Mutating a nanobody against a DUF3293 domain-containing protein

The target is a DUF3293 domain-containing protein from Alcaligenaceae: MPNTSNSVCIRQAFDAARYVIEAPGADIVLHIGQASTAARALLIALEANCAALITAYNPGGCVVDHAINQAAQRALQRDTEALGLTSMQGYNSAEDGSPPIEPTVVLFRPSQAEADALAQRYGQLAYVLLGQEGMPVLRWL

The starting nanobody, numbered sequentially along its chain: EVQLVESGGGLVQAGESLRLSCAASGSTDGIVFSGWYRQPPGKQREGVAAINSYDVILYAESVKGRFAISKANAKNTVYLQMNSLRPEDTAVYYCKVIKRVRSYWGQGTQVTVSS

Backbone model:
């Protein structure tokens, strides 16, 4: 996300971003507020009623050095493995697919408390909740 | 507004240690990330170490094992202990904090490591 001094600009950027699940066979591209038949099919295949897409990159919505971001993402990955839930990898990008690229963990069937705690632990402003119908929405913290 | 003041820089010989301090003042509630960056002569600024409000500690690989970040919440201060210093650690060291949607930088403190 570009450096901004205004929370409205950050919300607009989060709403406009591309959120990608790296699923077997093909990437699934999500857009906030638009139901995805591919995402719904994935959830059905995994017998999941929801998913959360969470990153550790760029806490507070502020650009952070790549090496520090990578270390944070590895720590997040270890934390999510400890939960024992099904997961996949993903990433987000700017609306046009350009950098910055932020890796995500796609966590299936987390409780809201689990997903909130992970995102908060890594200083995130929001994460993506993917509901049963394949509709991604932002959960602001 | 958050104001950051770095201190503890100076000239040392290779192999020696220094401890940098970053004192935060002003509206310090809600800091989610505190970190140290450095700018070597003629190079771009690079991240060194970070600590967040949940005490997750992160290091760049080049300093892992030699540098240690810590904080004293009661003093709103973040420290960087730099051990086994090398000439390539010579840089201006900057403190950075992030509150939601905003980042703040200190003025920097010079660290010079002679051989």
């Amino acid at each position: 996300m570009p450096n901004t001094s205004n929370s409205v600009c950050i919300r607009q950027a989060f709403d406009a971003a591309r959120y990608v699940i790296e699923a077997p066979g093909a990437d699934i591209v999500l857009h906030i507020g638009q139901a995805s038949t591919a995402a719904r099919a994935l959830l059905i295949a995994l017998e999941a009623n929801c998913a959360a897409l969470i990153t550790a990159y760029n806490p507070g919505g502020c650009v952070v050095d790549h090496a520090i971001n990578q270390a944070a993402q590895r720590a997040l990955q270890r934390d999510t493995e400890a939960l024992g839930l099904t997961s996949m990898q993903g990433y987000n990008s700017a609306e046009d697919g350009s950098p910055p690229i932020e890796p995500t963990v796609v966590l299936f069937r987390p409780s809201q408390a689990e997903a909130d705690a992970l995102a908060q632990r890594y200083g995130q402003l929001a994460y993506v909740l993917l509901g049963q119908e394949g509709m991604p929405v932002l959960r602001w913290l | 507004e958050v104001q950051l003041v770095e201190s503890g820089g100076g000239l040392v010989q290779a192999g020696e240690s220094l401890r940098l301090s970053c004192a935060a003042s002003g509206s310090t509630d809600g800091i989610v990330f505190s970190g140290w960056y450095r700018q070597p002569p003629g190079k771009q600024r690079e991240g060194v170490a970070a600590i967040n409000s949940y005490d997750v500690i992160l290091y760049a690989e080049s300093v892992k094992g030699r540098f240690a970040i810590s904080k004293a919440n009661a003093k709103n201060t973040v420290y960087l202990q730099m051990n086994s210093l090398r000439p390539e650690d010579t840089a201006v060291y900057y403190c950075k904090v992030i509150k939601r949607v905003r980042s703040y930088w200190g003025q920097g403190t010079q660290v010079t490591v002679s051989s």

All structures and binding effects here are computed rather than measured, and may be mistaken.

The first step is Ser103→Asp in the binder's CDR3, and the variant is expected to bind more strongly than the starting design. Both side chains only graze the target's Cys62, so the contacts do not explain the gain. Asp103 is carried forward in the running best.

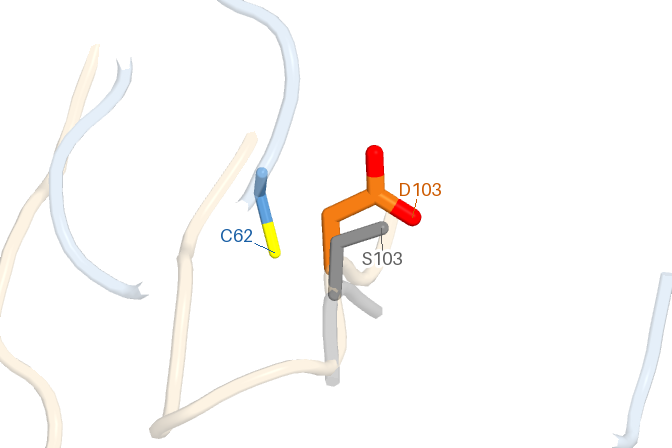
Ser103→Asp near the target's Cys62, with the old side chain gray, the new one orange and target residues blue. Here and below, any dashes link polar atoms that lie close in one sampled model; the description keeps to bonds found in a majority of the models.

Computed scoring of Ala50→Leu and Tyr54→Phe in CDR2, with Ile98→Asn in CDR3, places the variant far below the running best. Ala50 lies at the edge of the target's Ile68, Tyr54 rests on its Gln120 and Arg121, and Ile98 on its Cys62. The variant has no reliable placement, and added bulk, a lost hydroxyl or new polarity could each be responsible.

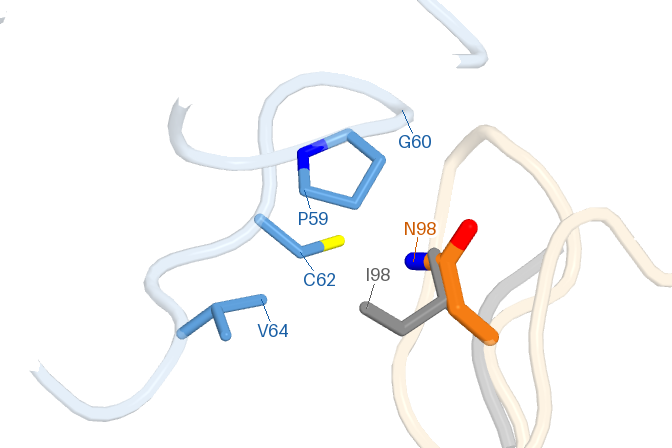
Ile98→Asn on the earlier pose, near target Pro59, Gly60, Cys62 and Val64.

Swapped into the running best, Val101→Ser in CDR3 is predicted to impair binding severely. Valine contacts the target's Ile10 and forms a backbone-to-backbone hydrogen bond with its Gly60. Serine could still make that bond, yet no dependable complex emerges, suggesting that this version of the binder relies on the nonpolar contact.

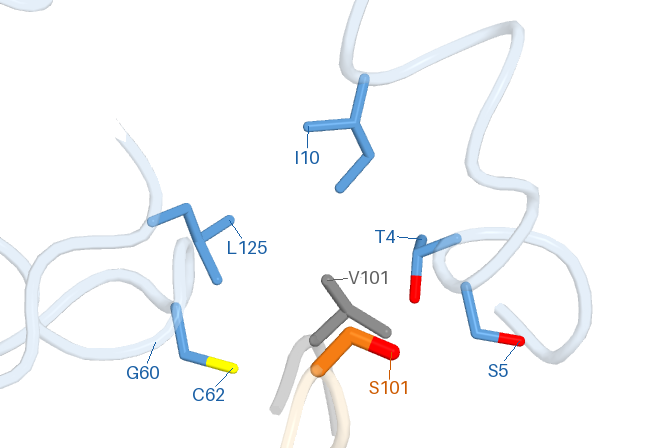
Val101→Ser on the earlier pose, near target Ile10, Gly60 and Cys62.

The Lys99→Arg variant, also in CDR3, will presumably bind about on par with the running best. Lysine brushes the target's Cys62, and arginine makes no lasting contact. Exchanging positive side chains at so marginal a position seems to matter little, and Lys99 stays.

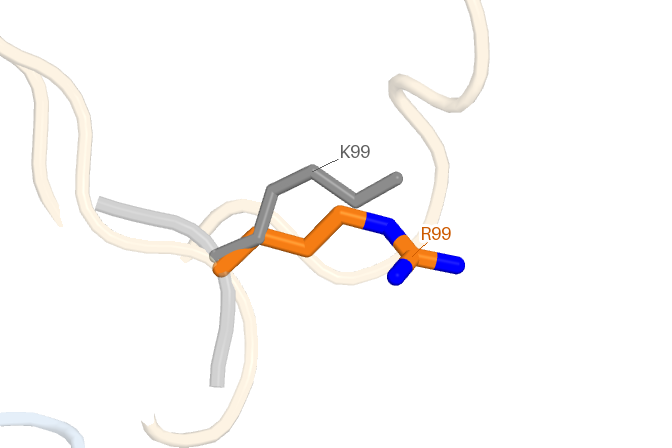
Lys99→Arg, with no target residue close enough to be drawn.

Scoring of Tyr54→Arg with Leu58→Met, both in CDR2, predicts a place far below the running best. Leu58 sits against Ile68, Ala71 and Ala72, a nonpolar face of a target helix, and methionine is more flexible. Arg54 would bring positive charge toward the target's Arg121. Either could contribute, but the variant's position is too uncertain to tell.

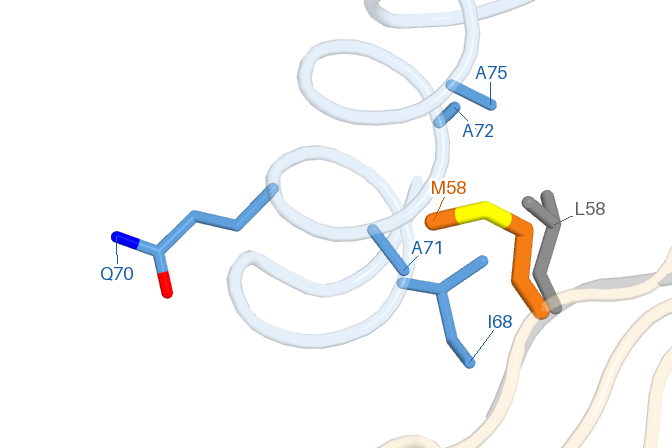
Leu58→Met on the earlier pose, near target Ile68, Ala71 and Ala72.

Introduced together, Tyr54→Val, Val56→Glu and Arg102→His are expected to weaken binding greatly. The binder's Tyr54 and Val56 cover the helical target residues Gln120, Arg121 and Tyr122, while Arg102 merely skims Cys62. Glutamate might seem a natural partner for Arg121, but no convincing complex forms. Lost nonpolar cover is one possible reason.

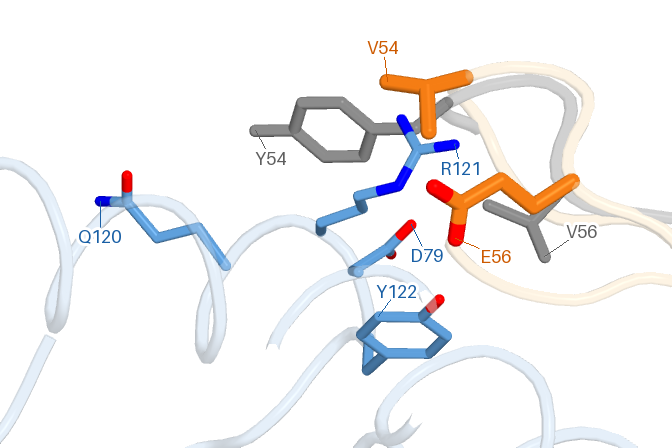
Val56→Glu and Tyr54→Val on the earlier pose, near target Gln120, Arg121 and Tyr122.

The Phe33→Asn variant, in CDR1, is modelled as binding much more weakly than the running best, and it has no well-defined pose. The phenyl ring lies against the target's Pro59, Val64 and Ile68. A small polar amide probably cannot cover this hydrophobic patch, and would give up water there without finding a good hydrogen-bonding partner.

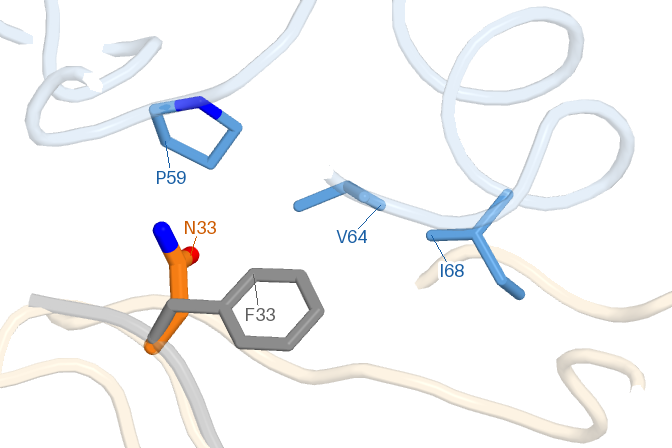
Phe33→Asn on the earlier pose, near target Pro59, Val64 and Ile68.

Computed scoring puts Phe33→Leu with Ile98→Ser far beneath the running best. Leucine keeps position 33 hydrophobic but lacks the flat ring, and serine removes most of the side chain that meets the target's Cys62. The model cannot place the variant with confidence, perhaps because both mutations thin the packing on one target loop.

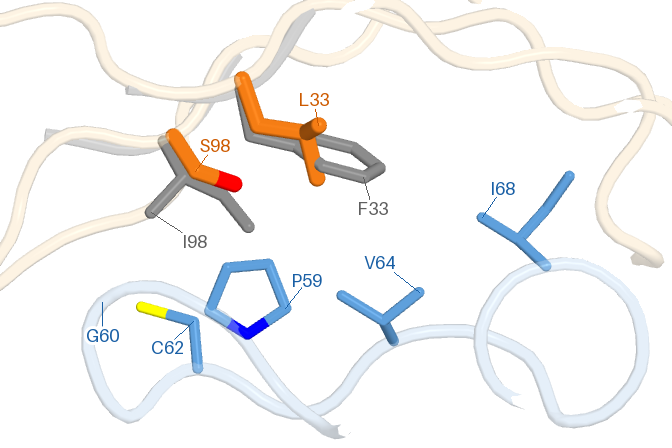
Phe33→Leu and Ile98→Ser on the earlier pose, near target Pro59, Cys62, Val64 and Ile68.

Placed in the running best, Leu58→Tyr and Arg102→Tyr sharply reduce predicted binding and leave no trustworthy pose. Leu58 fits against the target's Ile68, Ala71 and Ala72, whereas Arg102 is peripheral. A bulky ring on the helix is the likelier obstacle, though this pair cannot establish that.

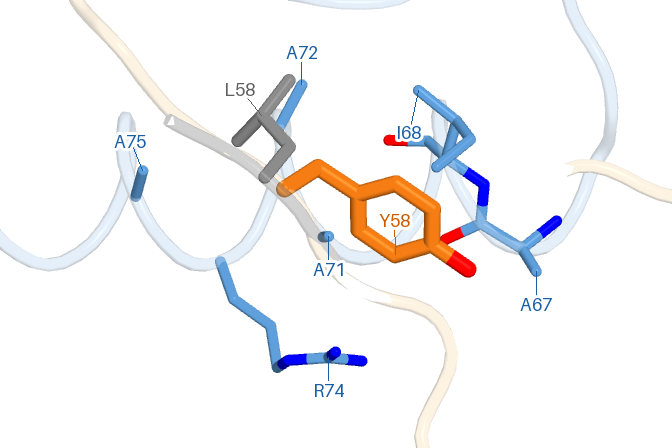
Leu58→Tyr on the earlier pose, near target Ile68, Ala71 and Ala72.

The Val101→Gly variant is expected to bind far less well than the running best, and its placement is unresolved. Glycine offers nothing to the target's Ile10 and may loosen the backbone that pairs with its Gly60. As with serine, shrinking this side chain appears costly in the present background.

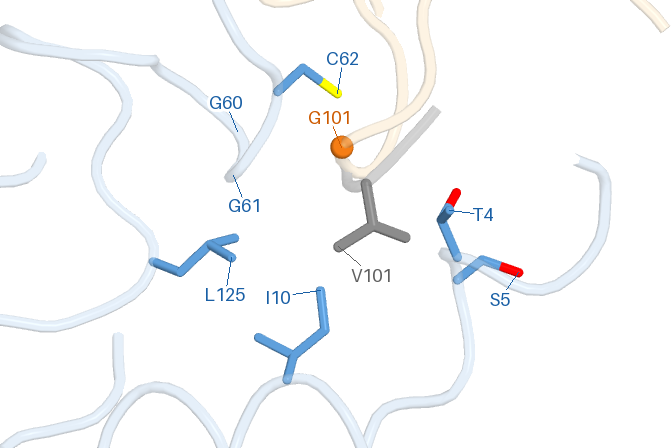
Val101→Gly on the earlier pose, near target Ile10, Gly60 and Gly61.

Scoring of Tyr54→Gly, Arg100→Leu and Val101→Ile gives a prediction far below the running best. Isoleucine preserves the nonpolar character facing the target's Ile10, but glycine strips the ring from its Gln120 and Arg121, and leucine replaces the long, charged side chain lying along its Leu125. With no credible complex, these effects cannot be separated.

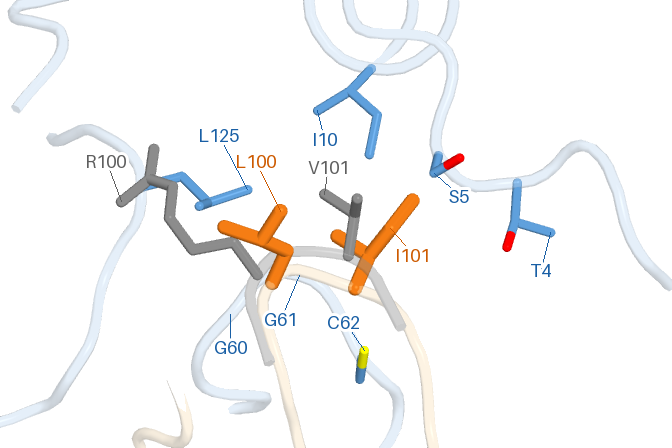
Val101→Ile and Arg100→Leu on the earlier pose, near target Ile10, Gly60 and Leu125.

Swapped in together, Tyr54→Glu, Leu58→Met and Val101→Leu are predicted to damage binding heavily, again without a settled pose. The latter two conservatively alter residues facing the target's Ala71 helix and Ile10. Glutamate is the more drastic mutation, trading the ring on the target's Arg121 for a charge, but its share is unknown.

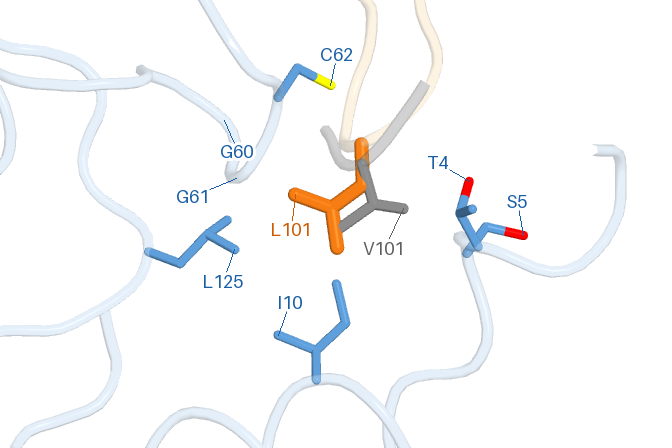
Val101→Leu on the earlier pose, near target Ile10, Gly60 and Leu125.

The variant with Phe33→Trp and Asp103→Glu is predicted to show much weaker binding than the running best. Both side chains grow, one against the target's Pro59, Val64 and Ile68, the other at the fringe near its Cys62. No reliable arrangement results. The indole may crowd the patch, though the glutamate could also contribute.

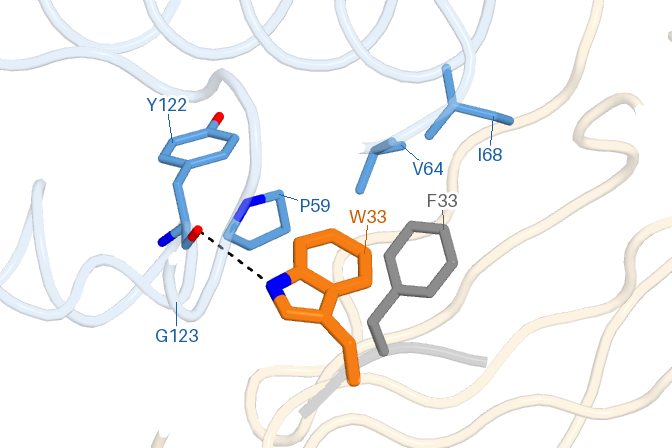
Phe33→Trp near target Pro59, Val64, Ile68 and Tyr122.

Computed scoring of Ile57→Gln in CDR2, with Lys96→Trp and Val101→Ser in CDR3, places the variant far above the running best. Position 57 makes no lasting contact before or after. Lys96 hydrogen-bonds to the backbone of the target's Val63, whereas tryptophan lies against its Val64. Ser101 loses the target's Ile10 but keeps the backbone bond to Gly60.

The surrounding contacts also shift. The binder's Val32 reaches the target's Gly123, framework Tyr37 hydrogen-bonds to the backbone of the target's Asp65, and the binder's Phe33 releases Val64 and Ile68. Since Ser101 alone fares badly, a plausible reading is that tryptophan supplies a hydrophobic anchor that makes serine tolerable, although no variant isolates it. All three mutations are carried forward.

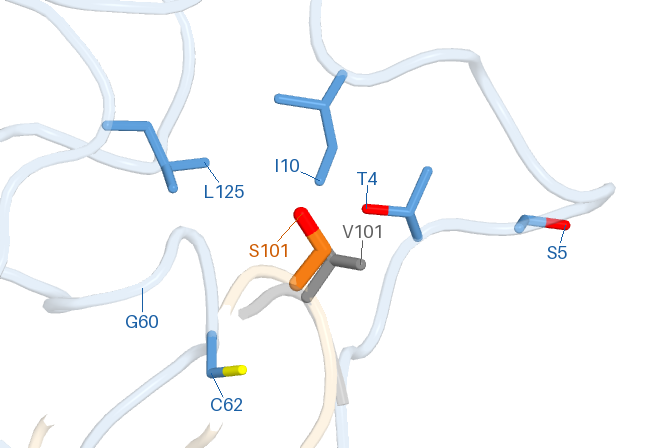
Val101→Ser near target Ile10, Gly60 and Cys62.

Added to this new running best, Ser34→Thr in CDR1 and Ser101→Met boost predicted binding. Neither residue at position 34 holds a contact with the target. Methionine retains the backbone bond to the target's Gly60 and extends over its Asn6, Ser7 and Ile10. That added packing is the likelier source of the gain, though threonine may help indirectly. Both mutations are kept.

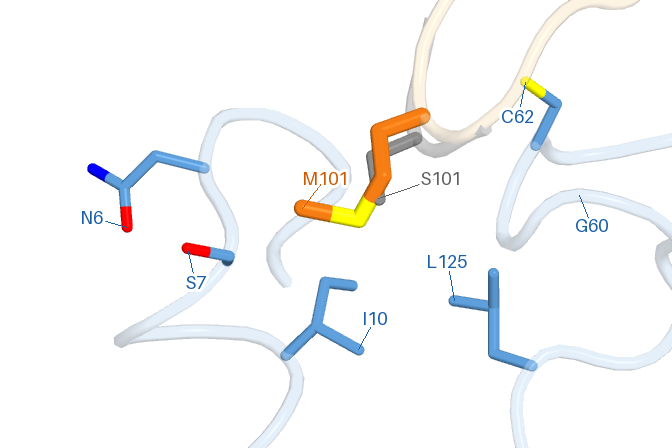
Ser101→Met near target Asn6, Ser7, Ile10 and Gly60.

The Leu58→Tyr variant is expected to bind far more weakly than the running best. Leucine now touches the target's Ala71 and Ala72, and tyrosine adds Ile68. However, the binder's Val32 loses the target's Gly123, and its Val56 loses Arg121 and Tyr122. The larger ring seems to push the binder off the neighboring surface, so a local gain in contact costs the overall fit.

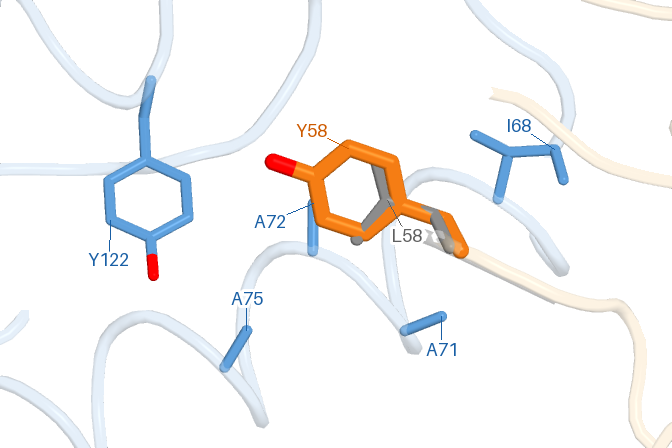
Leu58→Tyr near target Ile68, Ala71, Ala72 and Tyr122.

Scoring of Trp96→Lys, Arg100→Ala and Asp103→Glu predicts a steep fall below the running best. Lysine trades packing on the target's Val64 for the earlier bond to the Val63 backbone. Alanine gives up arginine's contact with the target's Leu125 and its hydrogen bond to the Leu141 backbone, while glutamate only grazes Cys62 and Val63. The binder's Phe33 regains Val64 and Ile68, but its Val32 and Tyr37 lose their partners and its Val56 leaves Tyr122. This reversal supports a role for Trp96 in seating the binder, although losing Arg100 may cost as much.

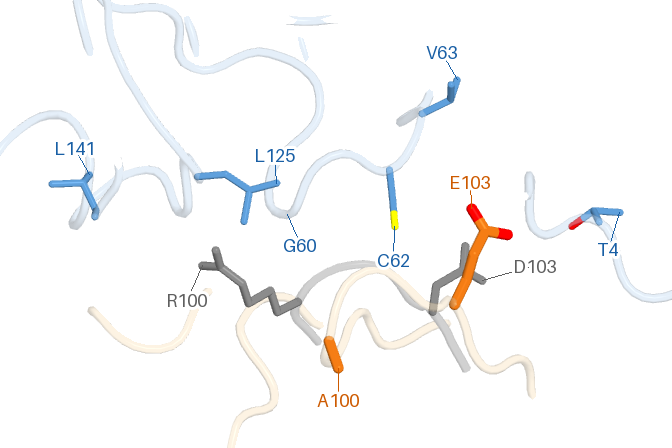
Arg100→Ala and Asp103→Glu near target Cys62, Val63, Leu125 and Leu141.

Swapped into the running best, Phe33→Leu and Tyr54→Arg are expected to impair binding greatly. They remove the rings resting on the target's Pro59 and on its Gln120 and Arg121, and the variant cannot be placed reliably. Even with Trp96 and Met101 present, at least one of these aromatic residues appears necessary.

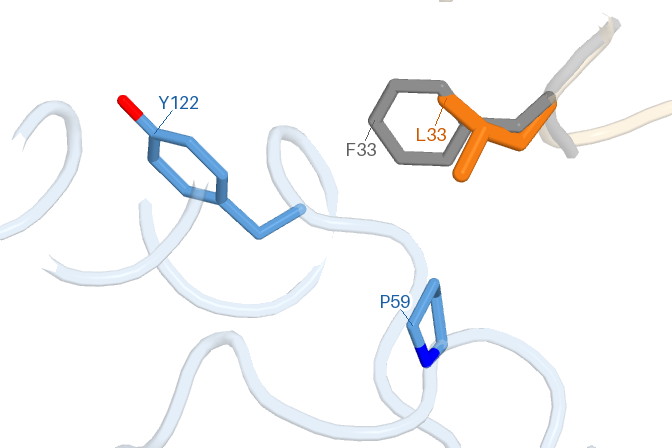
Phe33→Leu on the earlier pose, near target Pro59 and Tyr122.

The best design overall carries Ser34→Thr, Ile57→Gln, Lys96→Trp, Val101→Met and Ser103→Asp. Its modelled interface is confident, and its predicted binding is far better than that of the start.

Its sequence is: EVQLVESGGGLVQAGESLRLSCAASGSTDGIVFTGWYRQPPGKQREGVAAINSYDVQLYAESVKGRFAISKANAKNTVYLQMNSLRPEDTAVYYCWVIKRMRDYWGQGTQVTVSS

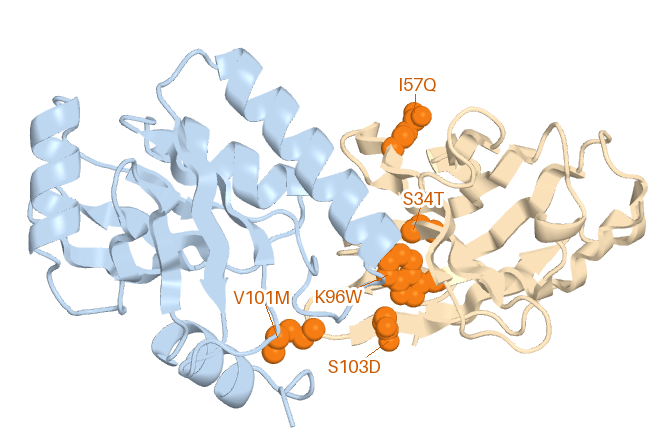
The final complex, with the target pale blue, the binder pale orange and side chains that differ from the start as orange spheres.

Against this target, the predictions favor hydrophobic cover of the loop from Pro59 to Val64, supplied by the binder's Phe33, Trp96 and Ile98. Binder position 101 does best with a long nonpolar side chain reaching the target's Ile10 while its backbone pairs with Gly60. On the target's helices, the favored arrangement has Leu58 against Ala71 and Ala72, and Tyr54 and Val56 over Gln120 to Tyr122.

Polar contacts complete the modelled fit. The binder's Asn52, Arg100 and Tyr37 hydrogen-bond to the backbones of the target's Arg121, Leu141 and Asp65, respectively. In the binder's framework, the Gly47 backbone also bonds to the target's Asp65, and Glu61 forms a salt bridge with its Arg74. At the rim, Asp103 is preferred to serine for unclear reasons, and position 99 accepts lysine or arginine.

The predictions argue against a small polar residue at binder position 33, a bulky ring at 58, and shrinking 101 without support elsewhere. Every variant lacking Tyr54 also fares badly, though always alongside other mutations, so keeping that ring is the cautious choice.